# A nanobody against a DUF3768 protein

The binder, a nanobody, covered a surface of strands and loops on a DUF3768 domain-containing protein from Caulobacteraceae. Exposed aromatic rings lay there beside a cluster of acidic side chains. Every structure and every conclusion about binding described here came from computational prediction, not measurement.

Target sequence: MSPSITTRYRISDLNDAFRKVGPVSGQWMLTRGVADQGAVFVALATRAVQSYDRFRPEDDPYGEHDFGSFHLAGQKLFWKIDYYDSSLSYGSENPADPNVTRRVITIMLASEY

Starting nanobody: QVQLQQSGGGLVQAGGSLRLSCAASGRILRVYRSGWFRQAPGKEREFVGGIQDISGATTYADSVRGRFTISRDDAKATVYLQMNSLKPEDTAVYYCATFVFVLVNGETESDTIWGQGTQVTVSS

The two are predicted to dock like this:
């Protein structure tokens, strides 16, 4: 009776949904450089990441919406999403499957790289 | 300047194996992720598989899952594509693409670098 249904999600859709929800303990990380800028800066950076929509081929060659860059208060920042397994110890075996993937987003200063 | 040098490829019988390599050279601060794409004649370029540098997570197109394996040697800034159980439909030009961070005029920039392409031909 049930039709054959692909369980494949677009990774970009999963990443967008995760990012737009906003901070979740253990899955939204700030580098020390970002945290040291203070609470107002952190709040603004978080909001900028949640609203980020400027995905271009040169910054998003795989179409996954897993990385972006922006400027805030004269500083260049990056954000990225990494795909881990449920233990957060190893990479996800299938990032298109949310049942086996824990996403972690990190916001960092470009200068920290 | 950052460049990717691809190697491997060639003609192989169906059921055979090949290993493609993609070595990065130049002034790279960090590799964020690497991947492989392919383009068969008359078709659009399609994603084959990729790997995230930090997590190690791998993603594969359904058509190659279980047959192709991506790995990295971070010390050599090289990514590999091990292709097993090759089929005639795997015939294509294979391109690696690596997303990197580099210094440009004292500022960290992201950039995507593409390899020159290598032909893989699988005969029946």
């Amino acid at each position: 009776m049930s039709p054959s249904i692909t369980t494949r999600y677009r990774i970009s859709d999963l990443n967008d949904a995760f990012r737009k929800v906003g901070p979740v303990s253990g899955q939204w990380m700030l580098t020390r450089g970002v945290a040291d800028q203070g609470a107002v800066f952190v709040a603004l950076a978080t909001r900028a990441v949640q609203s980020y929509d400027r995905f271009r081929p040169e910054d998003d060659p795989y179409g996954e919406h897993d990385f972006g860059s922006f400027h805030l208060a004269g500083q260049k920042l990056f954000w990225k999403i990494d795909y881990y397994d449920s233990s957060l110890s190893y990479g996800s075996e299938n990032p298109a499957d949310p049942n086996v993937t824990r996403r972690v987003i990190t916001i960092m200063l470009a200068s920290e790289y | 300047q950052v460049q990717l040098q691809q190697s491997g490829g060639g003609l192989v019988q169906a059921g055979g194996s090949l290993r493609l390599s993609c070595a990065a050279s130049g002034r790279i601060l960090r590799v964020y992720r690497s991947g492989w794409f392919r383009q068969a004649p008359g078709k659009e370029r399609e994603f084959v598989g990729g790997i995230q540098d930090i997590s190690g997570a791998t993603t594969y197109a359904d058509s190659v899952r279980g047959r192709f394996t991506i790995s990295r040697d971070d010390a050599k800034a090289t990514v590999y594509l091990q292709m097993n159980s090759l089929k005639p439909e795997d015939t294509a030009v294979y391109y690696c693409a690596t997303f990197v961070f580099v210094l440009v005029n004292g500022e960290t920039e992201s950039d995507t670098i593409w390899g020159q392409g290598t032909q893989v031909t699988v005969s029946s």

Residues are numbered sequentially along each chain, not by an antibody scheme. Each mutant was made from the best design so far, initially the starting nanobody, and compared with it.

## CDR1 and CDR3 at the aromatic and acidic patches

The first mutant was Arg30Gly/Gly35Asp. In the binder's CDR1, Arg30 had rested against target Tyr113, and the backbone of Gly35 had hydrogen-bonded to target Tyr62. Introducing the pair sharply lowered predicted affinity. No reliable binding pose emerged, perhaps because aspartate added bulk and negative charge near an acidic loop, though losing the arginine may also have mattered.

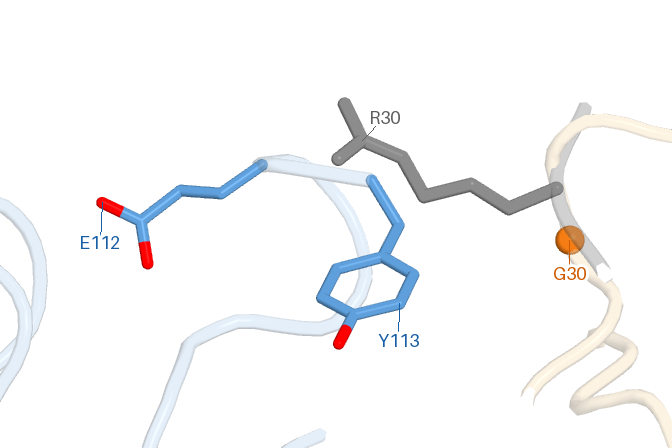
Arg30Gly overlaid on the earlier pose near target Glu112 and Tyr113, with the old side chain gray, the new residue orange and target residues blue. The close-ups each come from a single predicted structure, whose polar contacts are dashed; the description keeps to bonds found in a majority of the models.

Tyr32Asn/Arg33Thr altered two CDR1 neighbors. Binder Tyr32 had lain against target Asp66, Phe67 and Lys80 and hydrogen-bonded to Asp66 and the Ile81 backbone. Binder Arg33 had touched target Tyr62 and formed salt bridges with Glu64 and Asp66. This variant probably bound far worse, according to the prediction. Its placement was uncertain, and the short polar replacements presumably supplied neither the ring's packing nor the complementary charge.

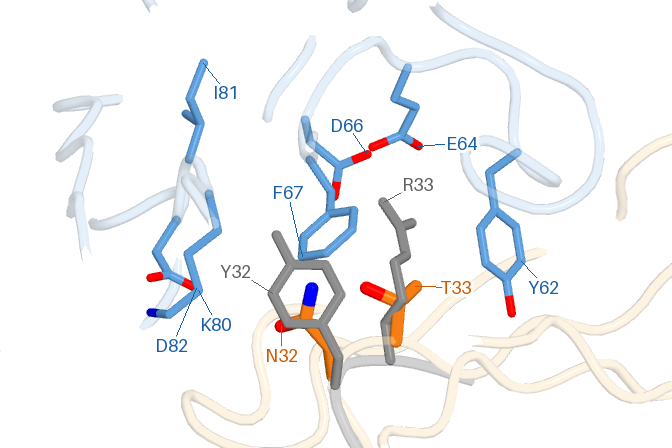
Tyr32Asn/Arg33Thr overlaid on the earlier pose, with target Tyr62, Glu64, Asp66, Phe67 and Lys80.

Arg30Val/Phe101Asp replaced the binder arginine beside target Tyr113 and a CDR3 ring that had nestled among target Phe67, Phe78 and Tyr113. Judged against the best design so far, it conferred greatly diminished predicted binding. The complex could not be modelled with confidence. Burying a carboxylate among aromatic rings is costly, which made aspartate a likely culprit.

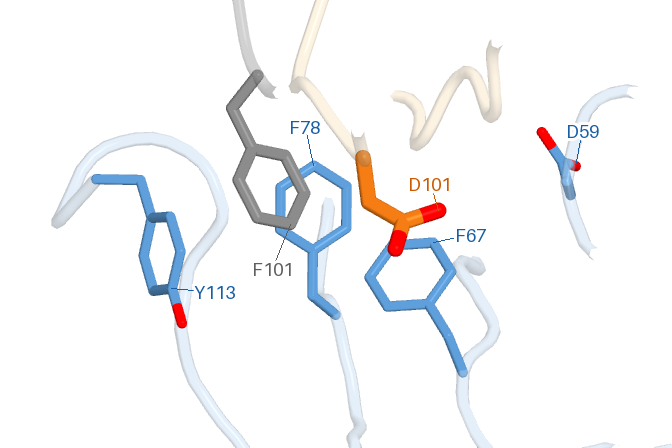
Phe101Asp overlaid on the earlier pose, with target Asp59, Phe67, Phe78 and Tyr113.

Thr98Phe/Phe101Pro changed the same binder ring along with Thr98, which had only grazed target Tyr62. When it came to this pair, modelled binding got much worse. No dependable pose was found. Proline restricts the backbone and may have distorted CDR3, while the bulk at position 98 could have caused trouble of its own.

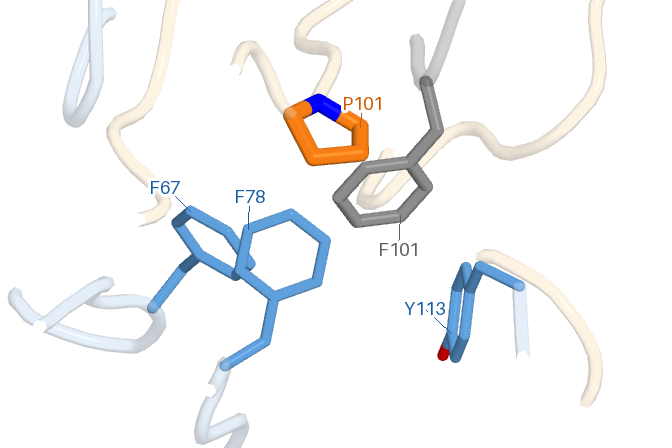
Phe101Pro overlaid on the earlier pose, with target Phe67, Phe78 and Tyr113.

Leu29Tyr/Phe101Trp enlarged binder Leu29, which had no lasting target contact, and the ring on the aromatic patch. Within the binder, this change greatly decreased predicted affinity. The pose was again unresolved. Tryptophan is hydrophobic but may have been too large for the space, or the tyrosine may have disturbed CDR1.

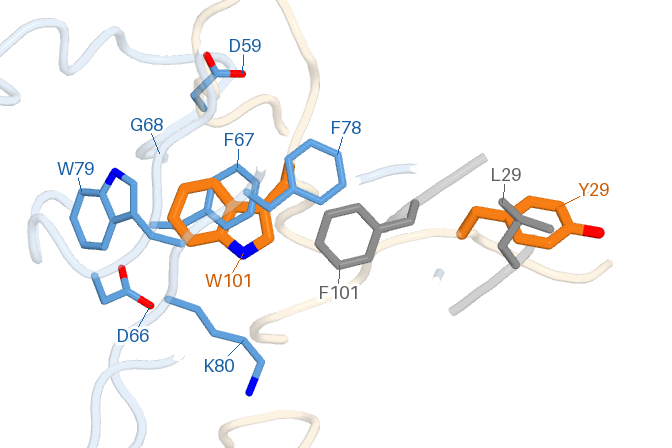
Leu29Tyr/Phe101Trp overlaid on the earlier pose, with target residues including Phe67, Phe78 and Lys80.

Tyr32Leu/Gly35Glu replaced the binder ring beside target Phe67 and Lys80 and the glycine bonded to target Tyr62. Introducing these substitutions lowered expected affinity steeply. The mutant had no trustworthy placement. Leucine lacks a flat ring face, and glutamate, like aspartate before it, may have crowded position 35.

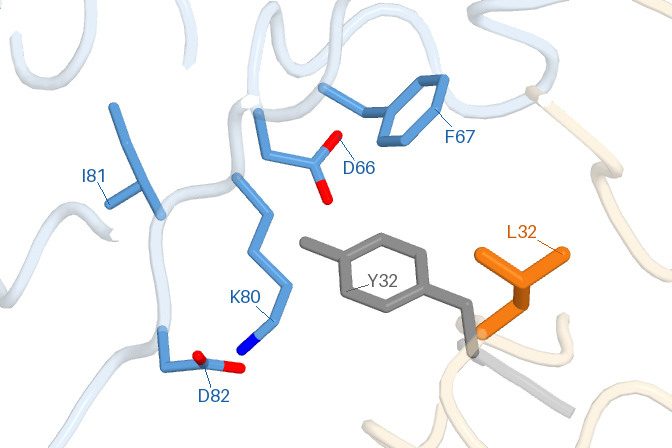
Tyr32Leu overlaid on the earlier pose, with target Asp66, Phe67, Lys80, Ile81 and Asp82.

Arg33Tyr/Glu107Leu removed two binder charges: Arg33, paired with target Glu64 and Asp66, and CDR3 Glu107, which had leaned on target Lys76. The variant was predicted to bind far worse. It adopted no convincing pose, plausibly because neutral side chains could not complement the target's charges at either site.

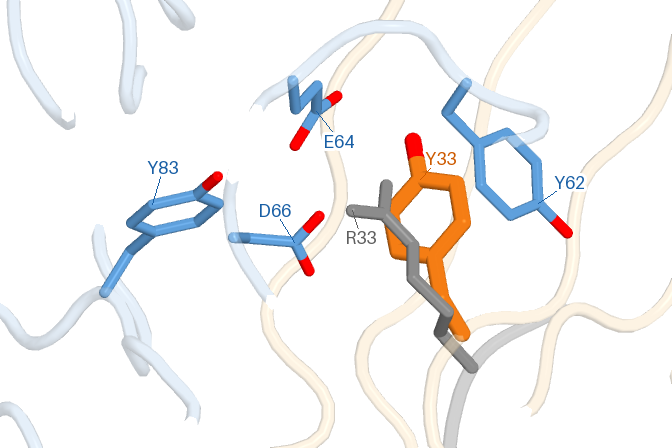
Arg33Tyr overlaid on the earlier pose, with target Tyr62, Glu64, Asp66 and Tyr83.

Phe99Leu/Phe101Leu exchanged two of the binder's CDR3 rings. Phe99 had touched target Asp59, Pro61 and Phe67, and Phe101 had touched target Phe67, Phe78 and Tyr113. Judged against the best design so far, the pair conferred improved predicted binding and was carried forward. Leu99 retained target Phe67, and Leu101 retained Phe78 and Tyr113, while binder Tyr32 stopped packing against target Asp66. The reduced contacts did not explain the gain, although smaller, still hydrophobic side chains may have fitted more comfortably.

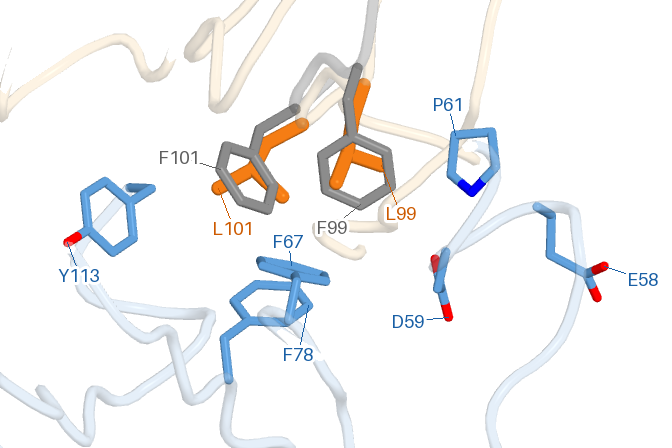
Phe99Leu/Phe101Leu with target Asp59, Pro61, Phe67, Phe78 and Tyr113.

## CDR2 and the rim of the interface

Gln52Trp/Thr59Leu changed the binder's CDR2. Gln52 had hydrogen-bonded to target Asp66 and the backbones of Ile81 and Tyr83, and Thr59 had touched target Ile11. When it came to this mutant, predicted binding got far worse. Trp52 lay against target Glu64 and Tyr83 and kept the Asp66 bond, but lost the backbone bonds. Leu59 kept target Ile11 and added Pro95. The extra packing apparently could not replace glutamine's amide, which both donates and accepts hydrogen bonds.

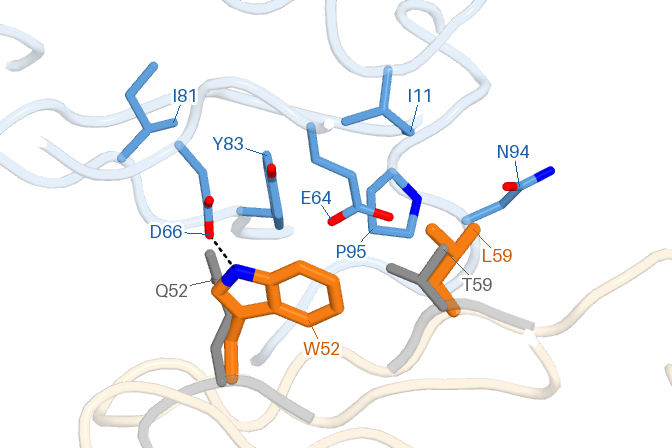
Gln52Trp/Thr59Leu with target Ile11, Glu64, Asp66, Ile81, Tyr83 and Pro95.

In Ile54Leu/Thr112His, binder Ile54 had only brushed target Lys80, Asp82 and Tyr84. Binder Thr112, in CDR3, had hydrogen-bonded to the target's Glu58 backbone and touched Glu58 and Pro61. The change increased modelled affinity, and both substitutions were kept. Leu54 remained peripheral, whereas His112 bonded to the target's Asp59 backbone and stayed against Pro61. Binder Ser110 and Trp114 gained contact with target Phe78 and Pro61, respectively, though binder Thr108 lost its bond to target Lys76. Histidine may have reseated CDR3, but its effect was not isolated.

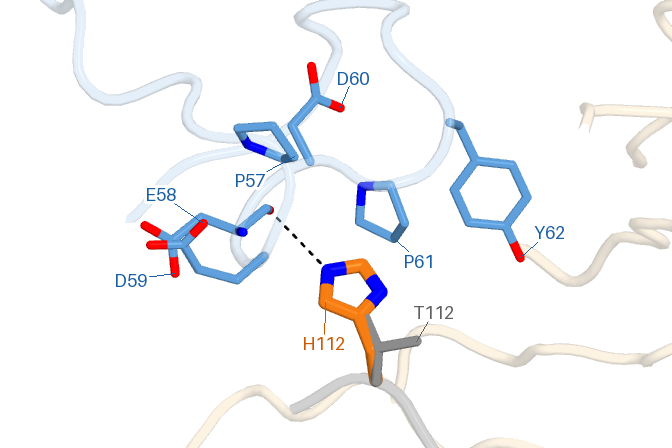
Thr112His with target Glu58, Asp59, Pro61 and Tyr62.

Gln52Arg/Ser55Thr altered the binder glutamine bonded to the target's strand backbone and Ser55, which had touched target Tyr84 and hydrogen-bonded to the backbones of Tyr83 and Gly91. Introducing the pair lowered predicted affinity drastically. No credible pose remained. Despite the acids nearby, arginine was probably too long to reproduce glutamine's bonds, and threonine may have added to the cost.

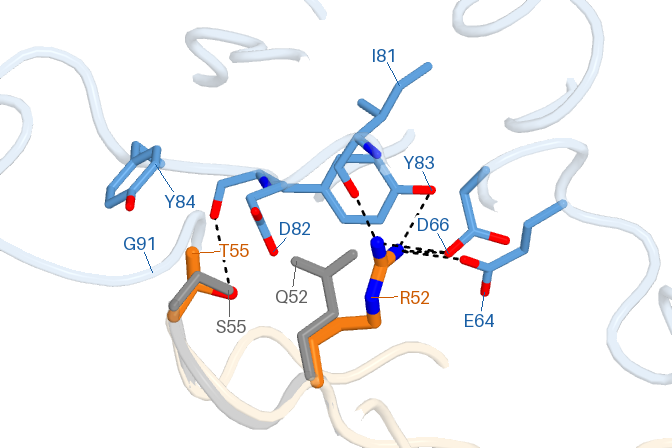
Gln52Arg/Ser55Thr with target Asp66, Ile81, Asp82, Tyr83, Tyr84 and Gly91.

## Around target Tyr62 and the neighboring strands

Ser34Lys/Gly35Ala changed binder Ser34, in marginal contact with target Tyr62, and the glycine bonded to that tyrosine. The variant probably bound much worse, the modelling indicated. It could not be placed reliably. Position 35 may have lacked room for even a methyl group, consistent with the earlier substitutions there, although lysine could also have been responsible.

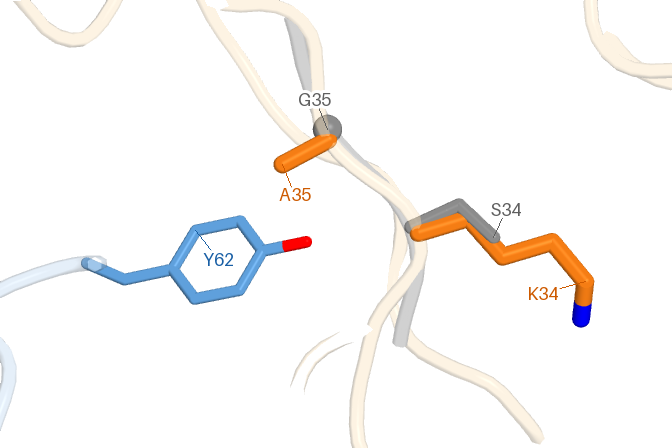
Ser34Lys/Gly35Ala overlaid on the earlier pose beside target Tyr62.

Ser55Thr/Leu101Ile replaced the binder serine bonded to target Tyr83 and Gly91 and the leucine resting on target Phe78 and Tyr113. Judged against the best design so far, it conferred diminished predicted binding. Thr55 touched target Asp82, Tyr83 and Tyr84 and kept the Gly91 bond, but lost the one to Tyr83. Ile101 kept leucine's partners, and binder Thr108 regained its bond to target Lys76. Threonine's extra methyl may have turned the hydroxyl away from the target's backbone.

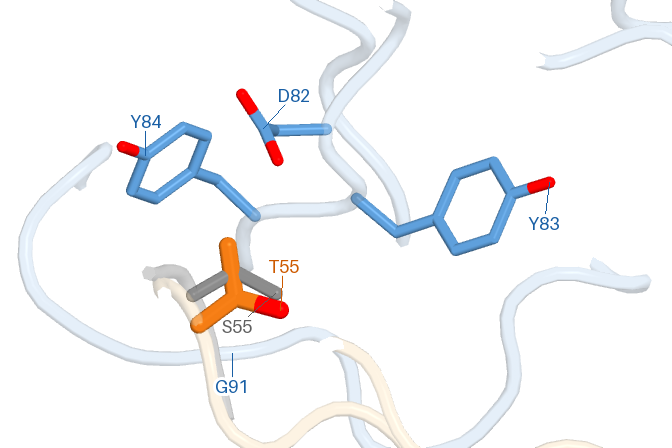
Ser55Thr with target Asp82, Tyr83, Tyr84 and Gly91.

Tyr32Phe/Arg33Lys returned to the binder's CDR1. By then Tyr32 lay against target Phe67 and Lys80 without its original hydrogen bonds, while Arg33 still touched target Tyr62 and paired with Glu64 and Asp66. When it came to these substitutions, computed binding got better, and both were carried forward. Phe32 kept its packing and added target Met108. Lys33 kept Tyr62 and the Asp66 salt bridge, but not Glu64, and binder Thr59 lost contacts with target Glu64 and Pro95. Ring and positive charge both survived, and shedding an unpaired hydroxyl may have suited the hydrophobic surroundings.

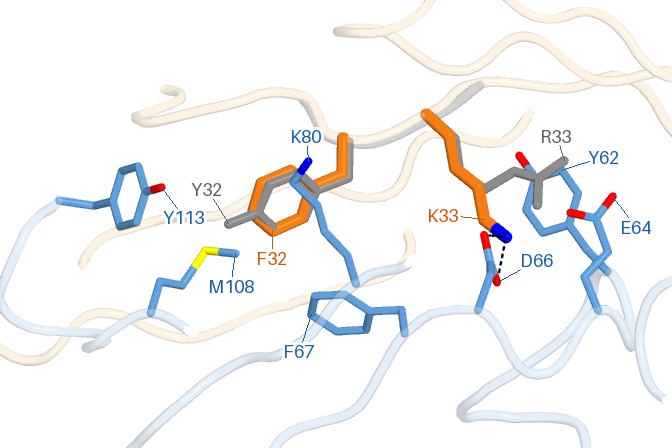
Tyr32Phe/Arg33Lys with target Tyr62, Glu64, Asp66, Phe67, Lys80 and Met108.

Phe32His/Thr59Ala changed the binder ring touching target Phe67, Lys80 and Met108 and the threonine touching target Ile11. This change decreased predicted affinity. His32 lost Met108, and Ala59 traded Ile11 for target Pro95. Binder Lys33 gained a salt bridge to target Glu64, and binder Ala57 reached target Ser92. These gains apparently did not offset the lost hydrophobic packing.

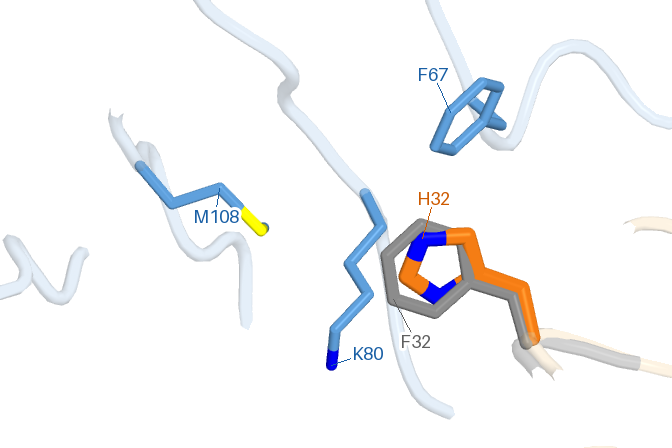
Phe32His with target Phe67, Lys80 and Met108.

Ser55Gly/Leu101Val shortened the binder serine that met target Tyr83, Tyr84 and Gly91 and the leucine beside target Phe78 and Tyr113. Introducing the pair lowered expected affinity. Gly55 kept only the Gly91 backbone bond. Val101 retained leucine's partners, while binder Leu29 reached target Tyr113 and binder Phe32 reached Phe78 and Tyr113. As with threonine at position 55, losing the Tyr83 bond was a plausible cause, though valine, like isoleucine, branches near the backbone and may have fitted less well.

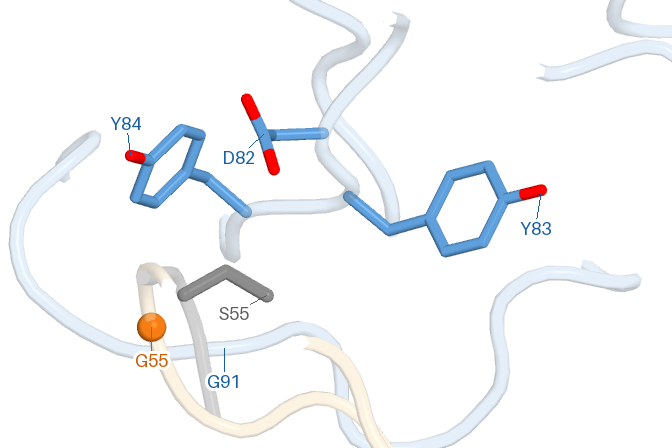
Ser55Gly with target Asp82, Tyr83, Tyr84 and Gly91.

## What the target wants from a binder

The best design overall carried Tyr32Phe/Arg33Lys/Ile54Leu/Phe99Leu/Phe101Leu/Thr112His. It was predicted to bind far better than the starting nanobody, with a confidently modelled interface.

Final nanobody: QVQLQQSGGGLVQAGGSLRLSCAASGRILRVFKSGWFRQAPGKEREFVGGIQDLSGATTYADSVRGRFTISRDDAKATVYLQMNSLKPEDTAVYYCATLVLVLVNGETESDHIWGQGTQVTVSS

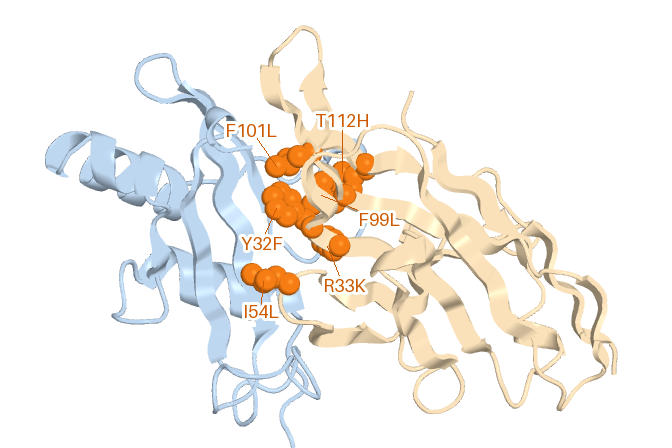
The final complex, with the target pale blue, the binder pale orange and the side chains that differ from the start as orange spheres.

Because substitutions came in pairs, preferences at single positions remained inferences. The predictions favored hydrophobic side chains of the right size over target Phe67, Phe78, Met108 and Tyr113: phenylalanine at binder position 32 and leucine at 99 and 101. They favored a positive charge at binder position 33, facing target Asp66, and glycine at 35, where binder Phe37 and Phe47 also surrounded target Tyr62.

Along the target's backbone, they favored precisely placed polar groups: binder Gln52 and Ser55 at target Ile81 and Tyr83, and binder His112 at target Asp59. At the margins, the best design kept binder Arg30 against target Tyr113 and Thr59 against target Ile11, with salt bridges from binder Asp62 and Glu109 to target Arg8 and Lys76, respectively.

The predictions disfavored designs with a side chain at binder position 35, a neutral residue at 33, a nonaromatic or more polar replacement at 32, a bulky residue at 52, or threonine or glycine at 55. At 101, they argued against negative charge, proline and tryptophan and, more mildly, isoleucine and valine.